Mutating a minibinder against a response regulator receiver domain

The target is a response regulator receiver domain-containing protein from Chitinophagaceae.

Target sequence: MRSGPWHILLIDDDDVTNFLSREMLRLSVPDAVVVAMQNGREALDFLQNGLRGQDTLPDIILLDINMPVMDGWDFLEGFDKLKSSADPQILDAISIFMFTSSVYYEDMNKAKSFPSVRNIFSKPLDENRISEILESSSR

Starting binder, the first template: MEEIREAIEELKRIVREGRERGPGRPPSDADVREVIKLFIEVSRKIQELYRDADVDEEERERYREMLREVRQLTRVFMRSEERQREEEERRRR

In silico complex, binder last:
């Protein structure tokens, strides 16, 4: 169990979704530190800075599957590369939950190839989903 | 359909009331919860109607327009909330 607040990174190109998720998290987990990124490249840069000590690494990543240019799957590949370039156990503690408008079996199967992905959920984020995410990420 | 229109009108009311509260006064947690609730309910209902096999493409486009309106109203609320929180922080006690 972490001794400080949950650090949650939102990755979604949709500003409305990011707003709703950020506010739902604020209302449900008021001491959580939430950072939102609108694309996968920006998010990978944020993680890289965290590995250099310039930003706090998240405990939880909420990741949109369908994003332009660098989709959620592309982000996961970049994430795996970051894991191999640093102390390999630093990023292993991060739990990733993917979000999509509709959950398809193909997405569920593909997610199995990424050990950091804990689950795939449909949008939007609500209080029940937050509870599941925190329970799944707790020790 | 009537439930969707009612929800859109309620969202418009919340946005208008937010502007009338004055500078540096972010919306209450109750208002934020209501915006989130309305967005979720309306979006889910529109998606159900959109996926109905009996709906033609013209009506599907109408549902897409309604969803865009809901999203735009939410965006207005979002931007207003951000400005008012920034002003609150600058007014330091």
């Amino acid at each position: 169990m972490r001794s400080g607040p949950w650090h949650i990174l939102l990755i979604d190109d949709d500003d409305v979704t990011n707003f709703l998720s950020r506010e739902m998290l604020r209302l449900s987990v008021p001491d959580a530190v939430v950072v939102a990124m609108q694309n996968g490249r920006e998010a990978l840069d944020f993680l890289q800075n965290g590995l250099r000590g310039q930003d706090t690494l998240p405990d939880i990543i909420l990741l949109d599957i369908n994003m332009p240019v660098m989709d959620g799957w592309d982000f996961l590949e970049g994430f795996d590369k970051l894991k191999s370039s640093a102390d390999p156990q630093i990023l292993d503690a991060i739990s990733i939950f993917m979000f999509t408008s509709s959950v398809y079996y193909e997405d569920m199967n593909k997610a199995k190839s990424f050990p950091s992905v804990r689950n795939i959920f449909s949008k939007p984020l609500d209080e029940n989903r937050i509870s599941e995410i925190l329970e799944s990420s707790s020790r | 359909m009537e439930e969707i229109r009612e929800a859109i009108e309620e969202l418009k009311r919340i946005v208008r009331e937010g502007r009338e509260r004055g500078p540096g006064r972010p919306p209450s947690d109750a208002d934020v919860r209501e915006v989130i609730k309305l967005f979720i309910e309306v979006s889910r209902k529109i998606q159900e109607l959109y996926r109905d096999a009996d709906v033609d493409e013209e009506e599907r486009e109408r549902y897409r327009e309604m969803l865009r309106e809901v999203r735009q109203l939410t965006r207005v609320f979002m931007r207003s909330e951000e400005r008012q929180r920034e002003e609150e922080e600058r007014r330091r006690r």

All structures and outcomes here come from computation, so "tighter" and "weaker" describe predictions, never measurements.

Would the binder mutations T74V and F77R change how it binds? Prediction: yes, it binds more weakly. Both sit on the binder's third helix. V74 keeps threonine's contacts with the target's V16, F19 and L20, but R77 abandons the packing that F77 had against target F19. Losing that aromatic partner is the likelier cost.

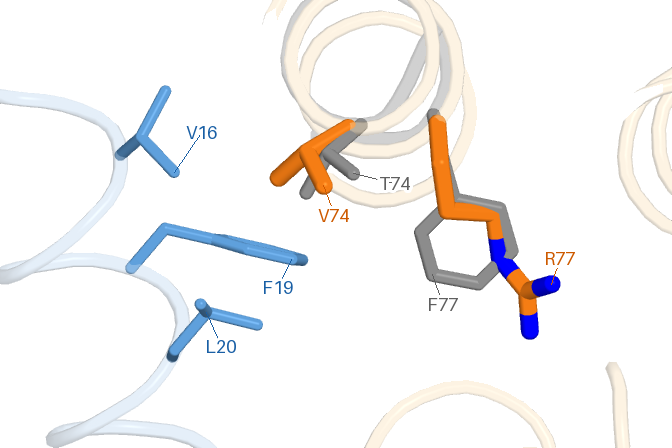
T74V and F77R beside target V16, F19 and L20, with old side chains gray, new ones orange and target residues blue. These views use one predicted model apiece and draw its polar contacts as dashes; only those that persist from model to model count as bonds in the text.

Is the R71Q, M78R mutant a downgrade from the template? Prediction: yes, a large one. On the third helix, R78 gains a salt bridge to target D15, but neutral Q71 trades the bridge to target D14 for packing on V16. Contacts along the second helix also rearrange. The new charge pair apparently cannot offset these changes.

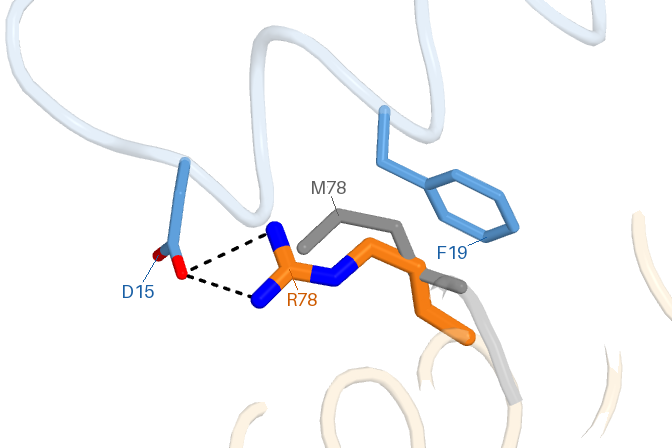
M78R with target D15 and F19.

Would I40M with R71M compromise the binder's hold? Prediction: yes, it likely loosens. On the second helix, M40 still meets the target's loop at P124 and also reaches D126. M71 rests on target V16 but cannot pair with D14, again leaving that acid without its partner.

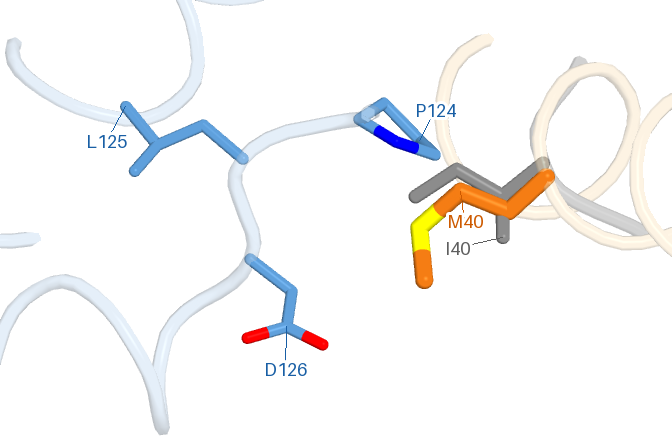
I40M with target P124, L125 and D126.

Does the F39L, I40T, R85K mutant bind more tightly than the template? Prediction: no, less tightly. L39, on the second helix, keeps target L20 but loses V16, and T40 offers P124 a smaller, more polar surface. Thinner hydrophobic packing may outweigh the salt bridge that K85, on the third helix, gains with target E23.

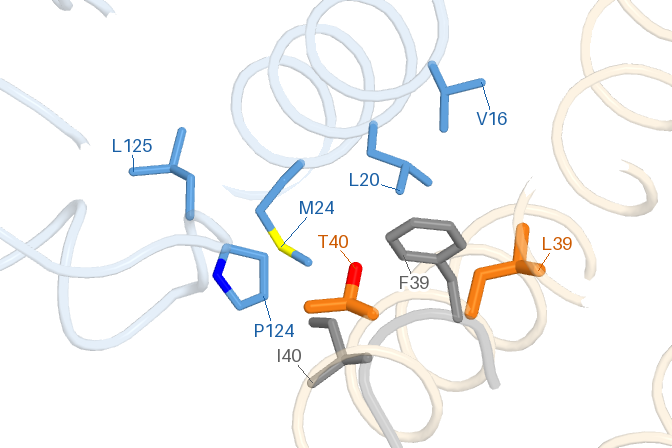
I40T and F39L with target V16, L20, M24, P124 and L125.

Do R75K and M78R help or harm binding? Prediction: they harm it. K75 stays against target V16 but drops arginine's salt bridge to D15, which R78 picks up from one helical turn away. The two bridges may not be interchangeable, though neither mutation is tested alone.

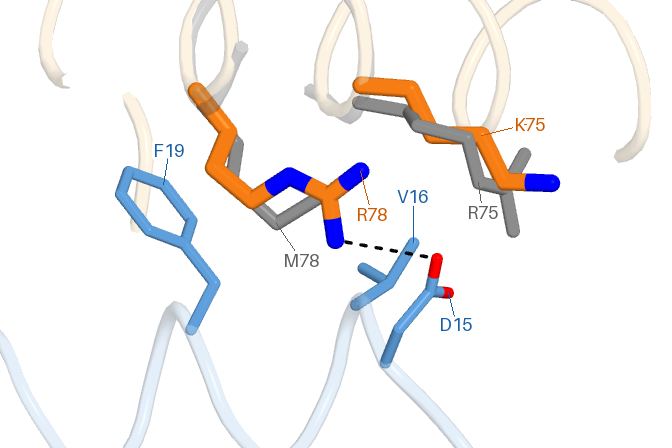
M78R and R75K with target D15, V16 and F19.

Would F39H and M78K leave the binder binding any differently? Prediction: yes, more strongly, and this mutant becomes the template. H39 keeps target L20 while releasing V16, which binder R71 now touches. K78 lies against target F19 as methionine did, without the D15 contact. Both mutations add polarity while retaining some packing, but the contacts do not explain the gain.

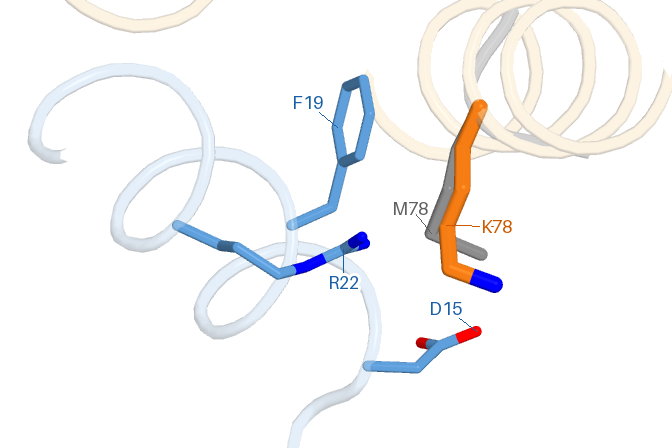
M78K with target D15, F19 and R22.

Should R33N with T74F count as a downgrade? Prediction: yes, a severe one, with no reliable bound structure to inspect. In the template, R33 on the second helix packs against target L27 and pairs with E127, while T74 sits against V16 and F19. Asparagine lacks arginine's reach and charge, and phenylalanine may be too bulky for threonine's place.

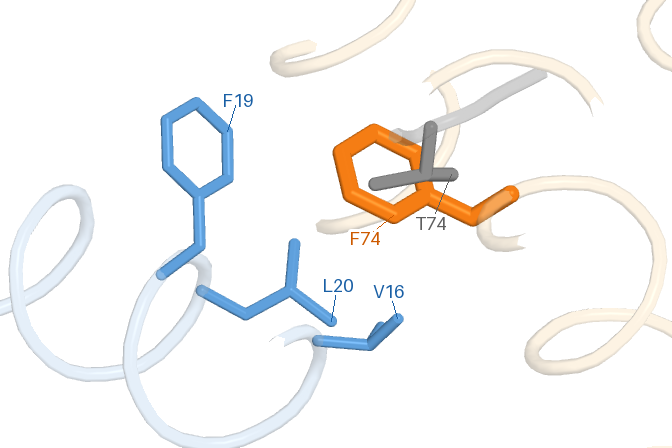
T74F with target V16, F19 and L20.

Are I40F, F77A and R85M likely to weaken the hold? Prediction: yes, greatly. F40 adds target L20 to its P124 contact, and M85 leaves the interface, removing a positive charge near target R26. Both sound useful, but A77 only grazes target F19. Stripping away the ring at 77 is again a plausible culprit, as is crowding at 40.

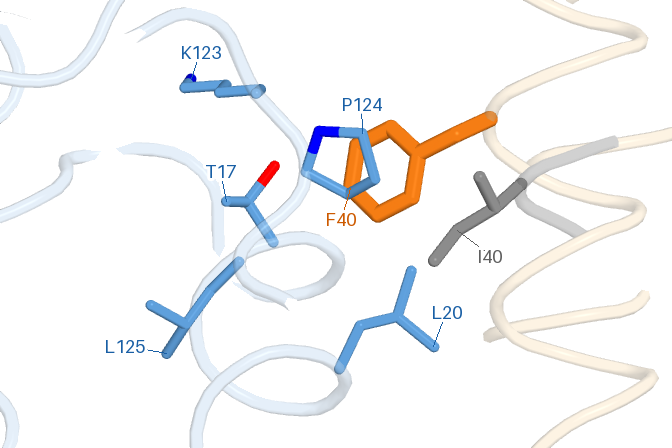
I40F with target T17, L20, K123, P124 and L125.

Does the R33V, R51K mutant bind more tightly? Prediction: no, less tightly. Farther along the second helix, K51 makes a hydrogen bond to target S102, which R51 only brushes in the template. But short, uncharged V33 loses the E127 salt bridge and scarcely reaches target L27, probably the greater loss.

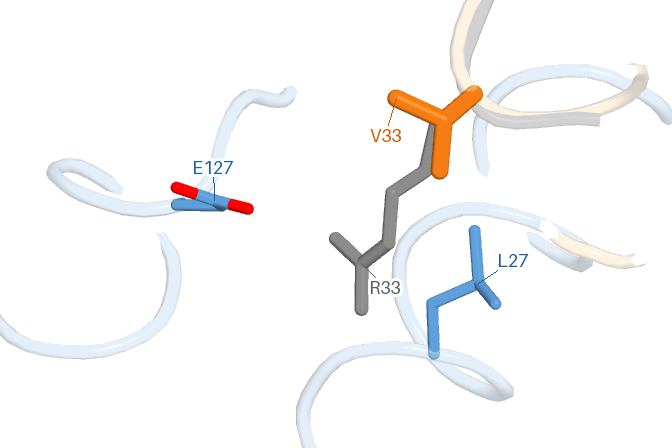
R33V with target L27 and E127.

Do A7L, I36L and R91M help or harm? Prediction: they help, and all three pass into the template. Positions 7 and 91, on the first and third helices, make no lasting contact with the target. On the second helix, L36 keeps isoleucine's contacts with target E23 and M24 and adds L20. Leucine's different branching may fit this surface better, though the distant mutations could contribute.

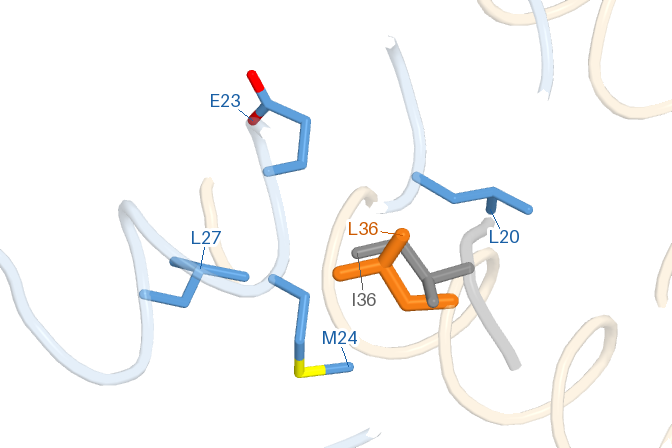
I36L with target L20, E23, M24 and L27.

Would V32L and R71K make any difference? Prediction: yes, binding weakens. L32, on the second helix, reaches target F19 as well as E23, and K71 preserves the D14 salt bridge. Binder K78 even gains a bridge to D15. However, binder D29 slips off target L27 and R33 loses E127, so leucine may be nudging this end of the helix out of place.

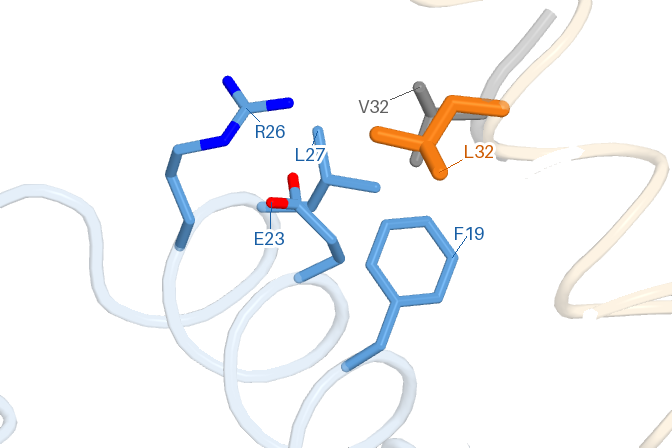
V32L with target F19, E23, R26 and L27.

Is the L36E, T74A mutant a step down from the template? Prediction: yes, a steep one, and the model finds no convincing way to dock it. Glutamate would put a negative charge where L36 meets the target's hydrophobic L20 and M24 and acidic E23. Alanine would give V16 and F19 less to pack against than T74 does. Either could be responsible.

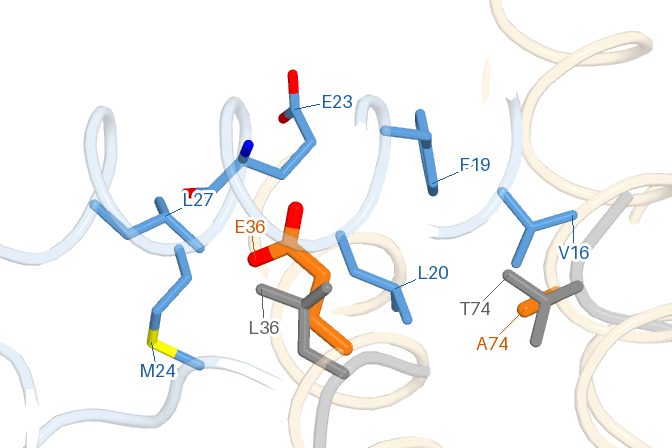
L36E and T74A laid onto the template's pose, with target V16, F19, L20, E23, M24 and L27.

Would D29N, Q47L and K78Y undermine the hold? Prediction: yes, substantially. On the second helix, N29 reduces a salt bridge with target R26 to a hydrogen bond, and L47 cannot make glutamine's hydrogen bond to the backbone of target K123. Y78 touches D15 and F19, as K78 does in the current template, but carries no charge. These polar losses seem to outweigh a new bridge from binder R79 to D15.

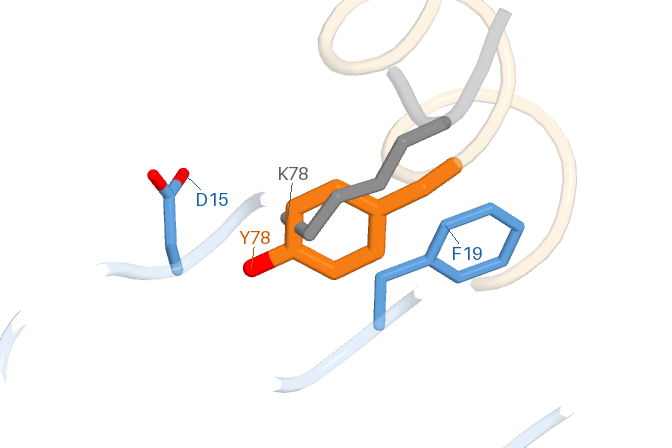
K78Y with target D15 and F19.

Does the M1D, H39F mutant grip the target more tightly? Prediction: no, less tightly. Position 1 stays clear of the target, and the restored F39 packs on target L20 just as histidine does. Elsewhere, binder R85 gains a salt bridge to E23 while R33 loses its bridge to E127. The result hints that histidine suits position 39, though M1D clouds the comparison and the local contacts offer no reason.

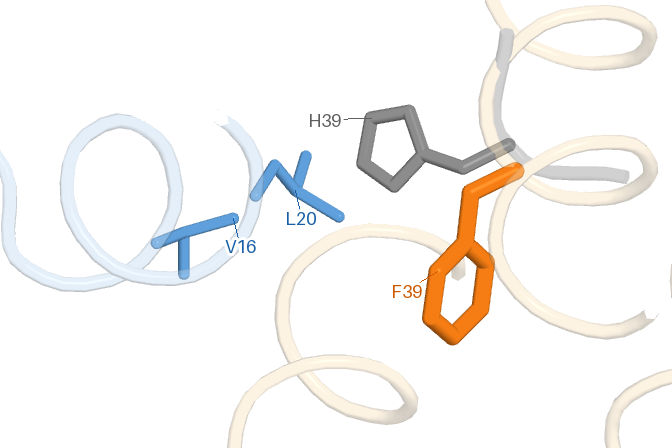
H39F with target V16 and L20.

Do Q47Y, T74V and K78Y help or harm? Prediction: they do considerable harm. Y47 hydrogen bonds to target S102 in place of the K123 backbone, V74 adds a contact with L20, and Y78 keeps F19 but loses D15. Giving up the backbone bond and lysine's charge may again be costly, and extra hydrophobic contact does not rescue the mutant.

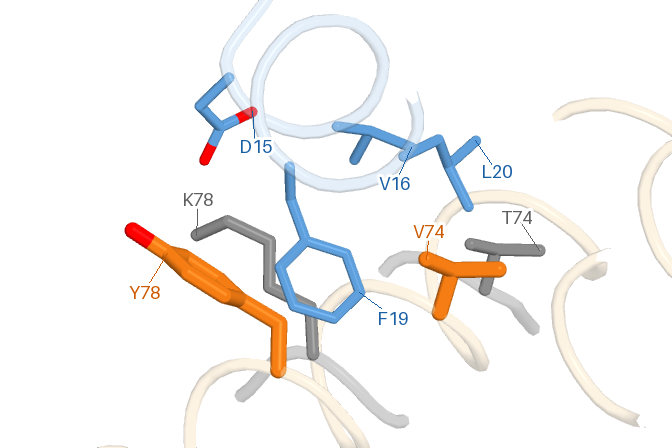
T74V and K78Y with target D15, V16, F19 and L20.

Would V32I with S43A change binding? Prediction: yes, it strengthens, and both mutations are kept. On the second helix, I32 still packs against target E23 and A43 against P124, while binder E81 no longer sits close to the like-charged E23. Unlike leucine, isoleucine retains valine's branching near the backbone, and alanine favors helices and offers proline a nonpolar surface. Either may contribute.

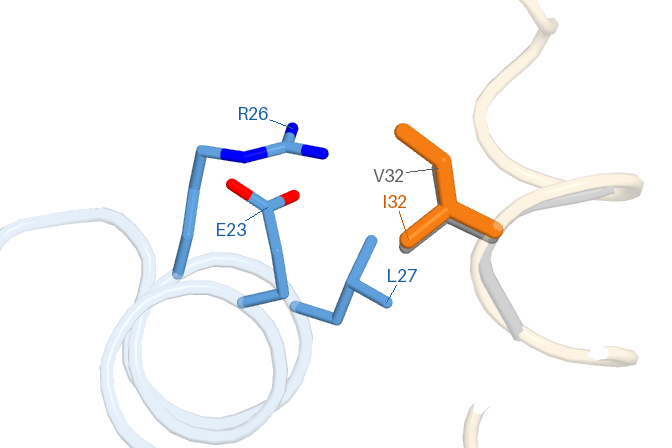
V32I with target E23, R26 and L27.

That mutant is the best design overall, predicted to bind far better than the start and with a confidently modelled interface. It carries A7L, V32I, I36L, F39H, S43A, M78K and R91M.

Final binder: MEEIRELIEELKRIVREGRERGPGRPPSDADIREVLKLHIEVARKIQELYRDADVDEEERERYREMLREVRQLTRVFKRSEERQREEEERMRR

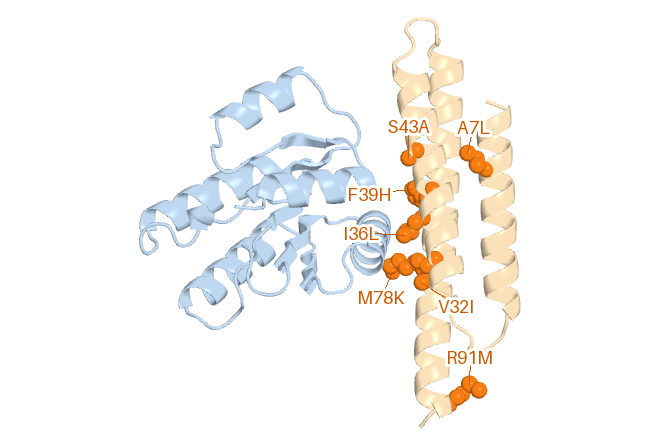
The final complex, with the target pale blue, the binder pale orange and side chains that differ from the start as orange spheres.

The predictions favor a binder that covers the target's helical patch of V16, F19, L20 and M24 with well-fitted side chains: leucine at binder position 36, histidine at 39, threonine at 74 and phenylalanine at 77. Isoleucine at 32 rests on target E23, while I40 and a small A43 meet the loop at P124.

Around that patch, they favor complementary charges. Binder R71 and R75 pair with target D14 and D15, R33 with E127, R44 with D126, and D29 with R26. Binder K78 lies across D15 and F19, and Q47 hydrogen bonds to the K123 backbone.

Because mutations come in groups, the warnings are tentative. The predictions disfavor an acid at 36, losing the ring at 77, leucine at 32, arginine or tyrosine at 78, and replacing I40, Q47, T74 or the arginines at 33, 71 and 75. An added contact is no guarantee of progress, since many mutants gain one and are still predicted to bind more weakly.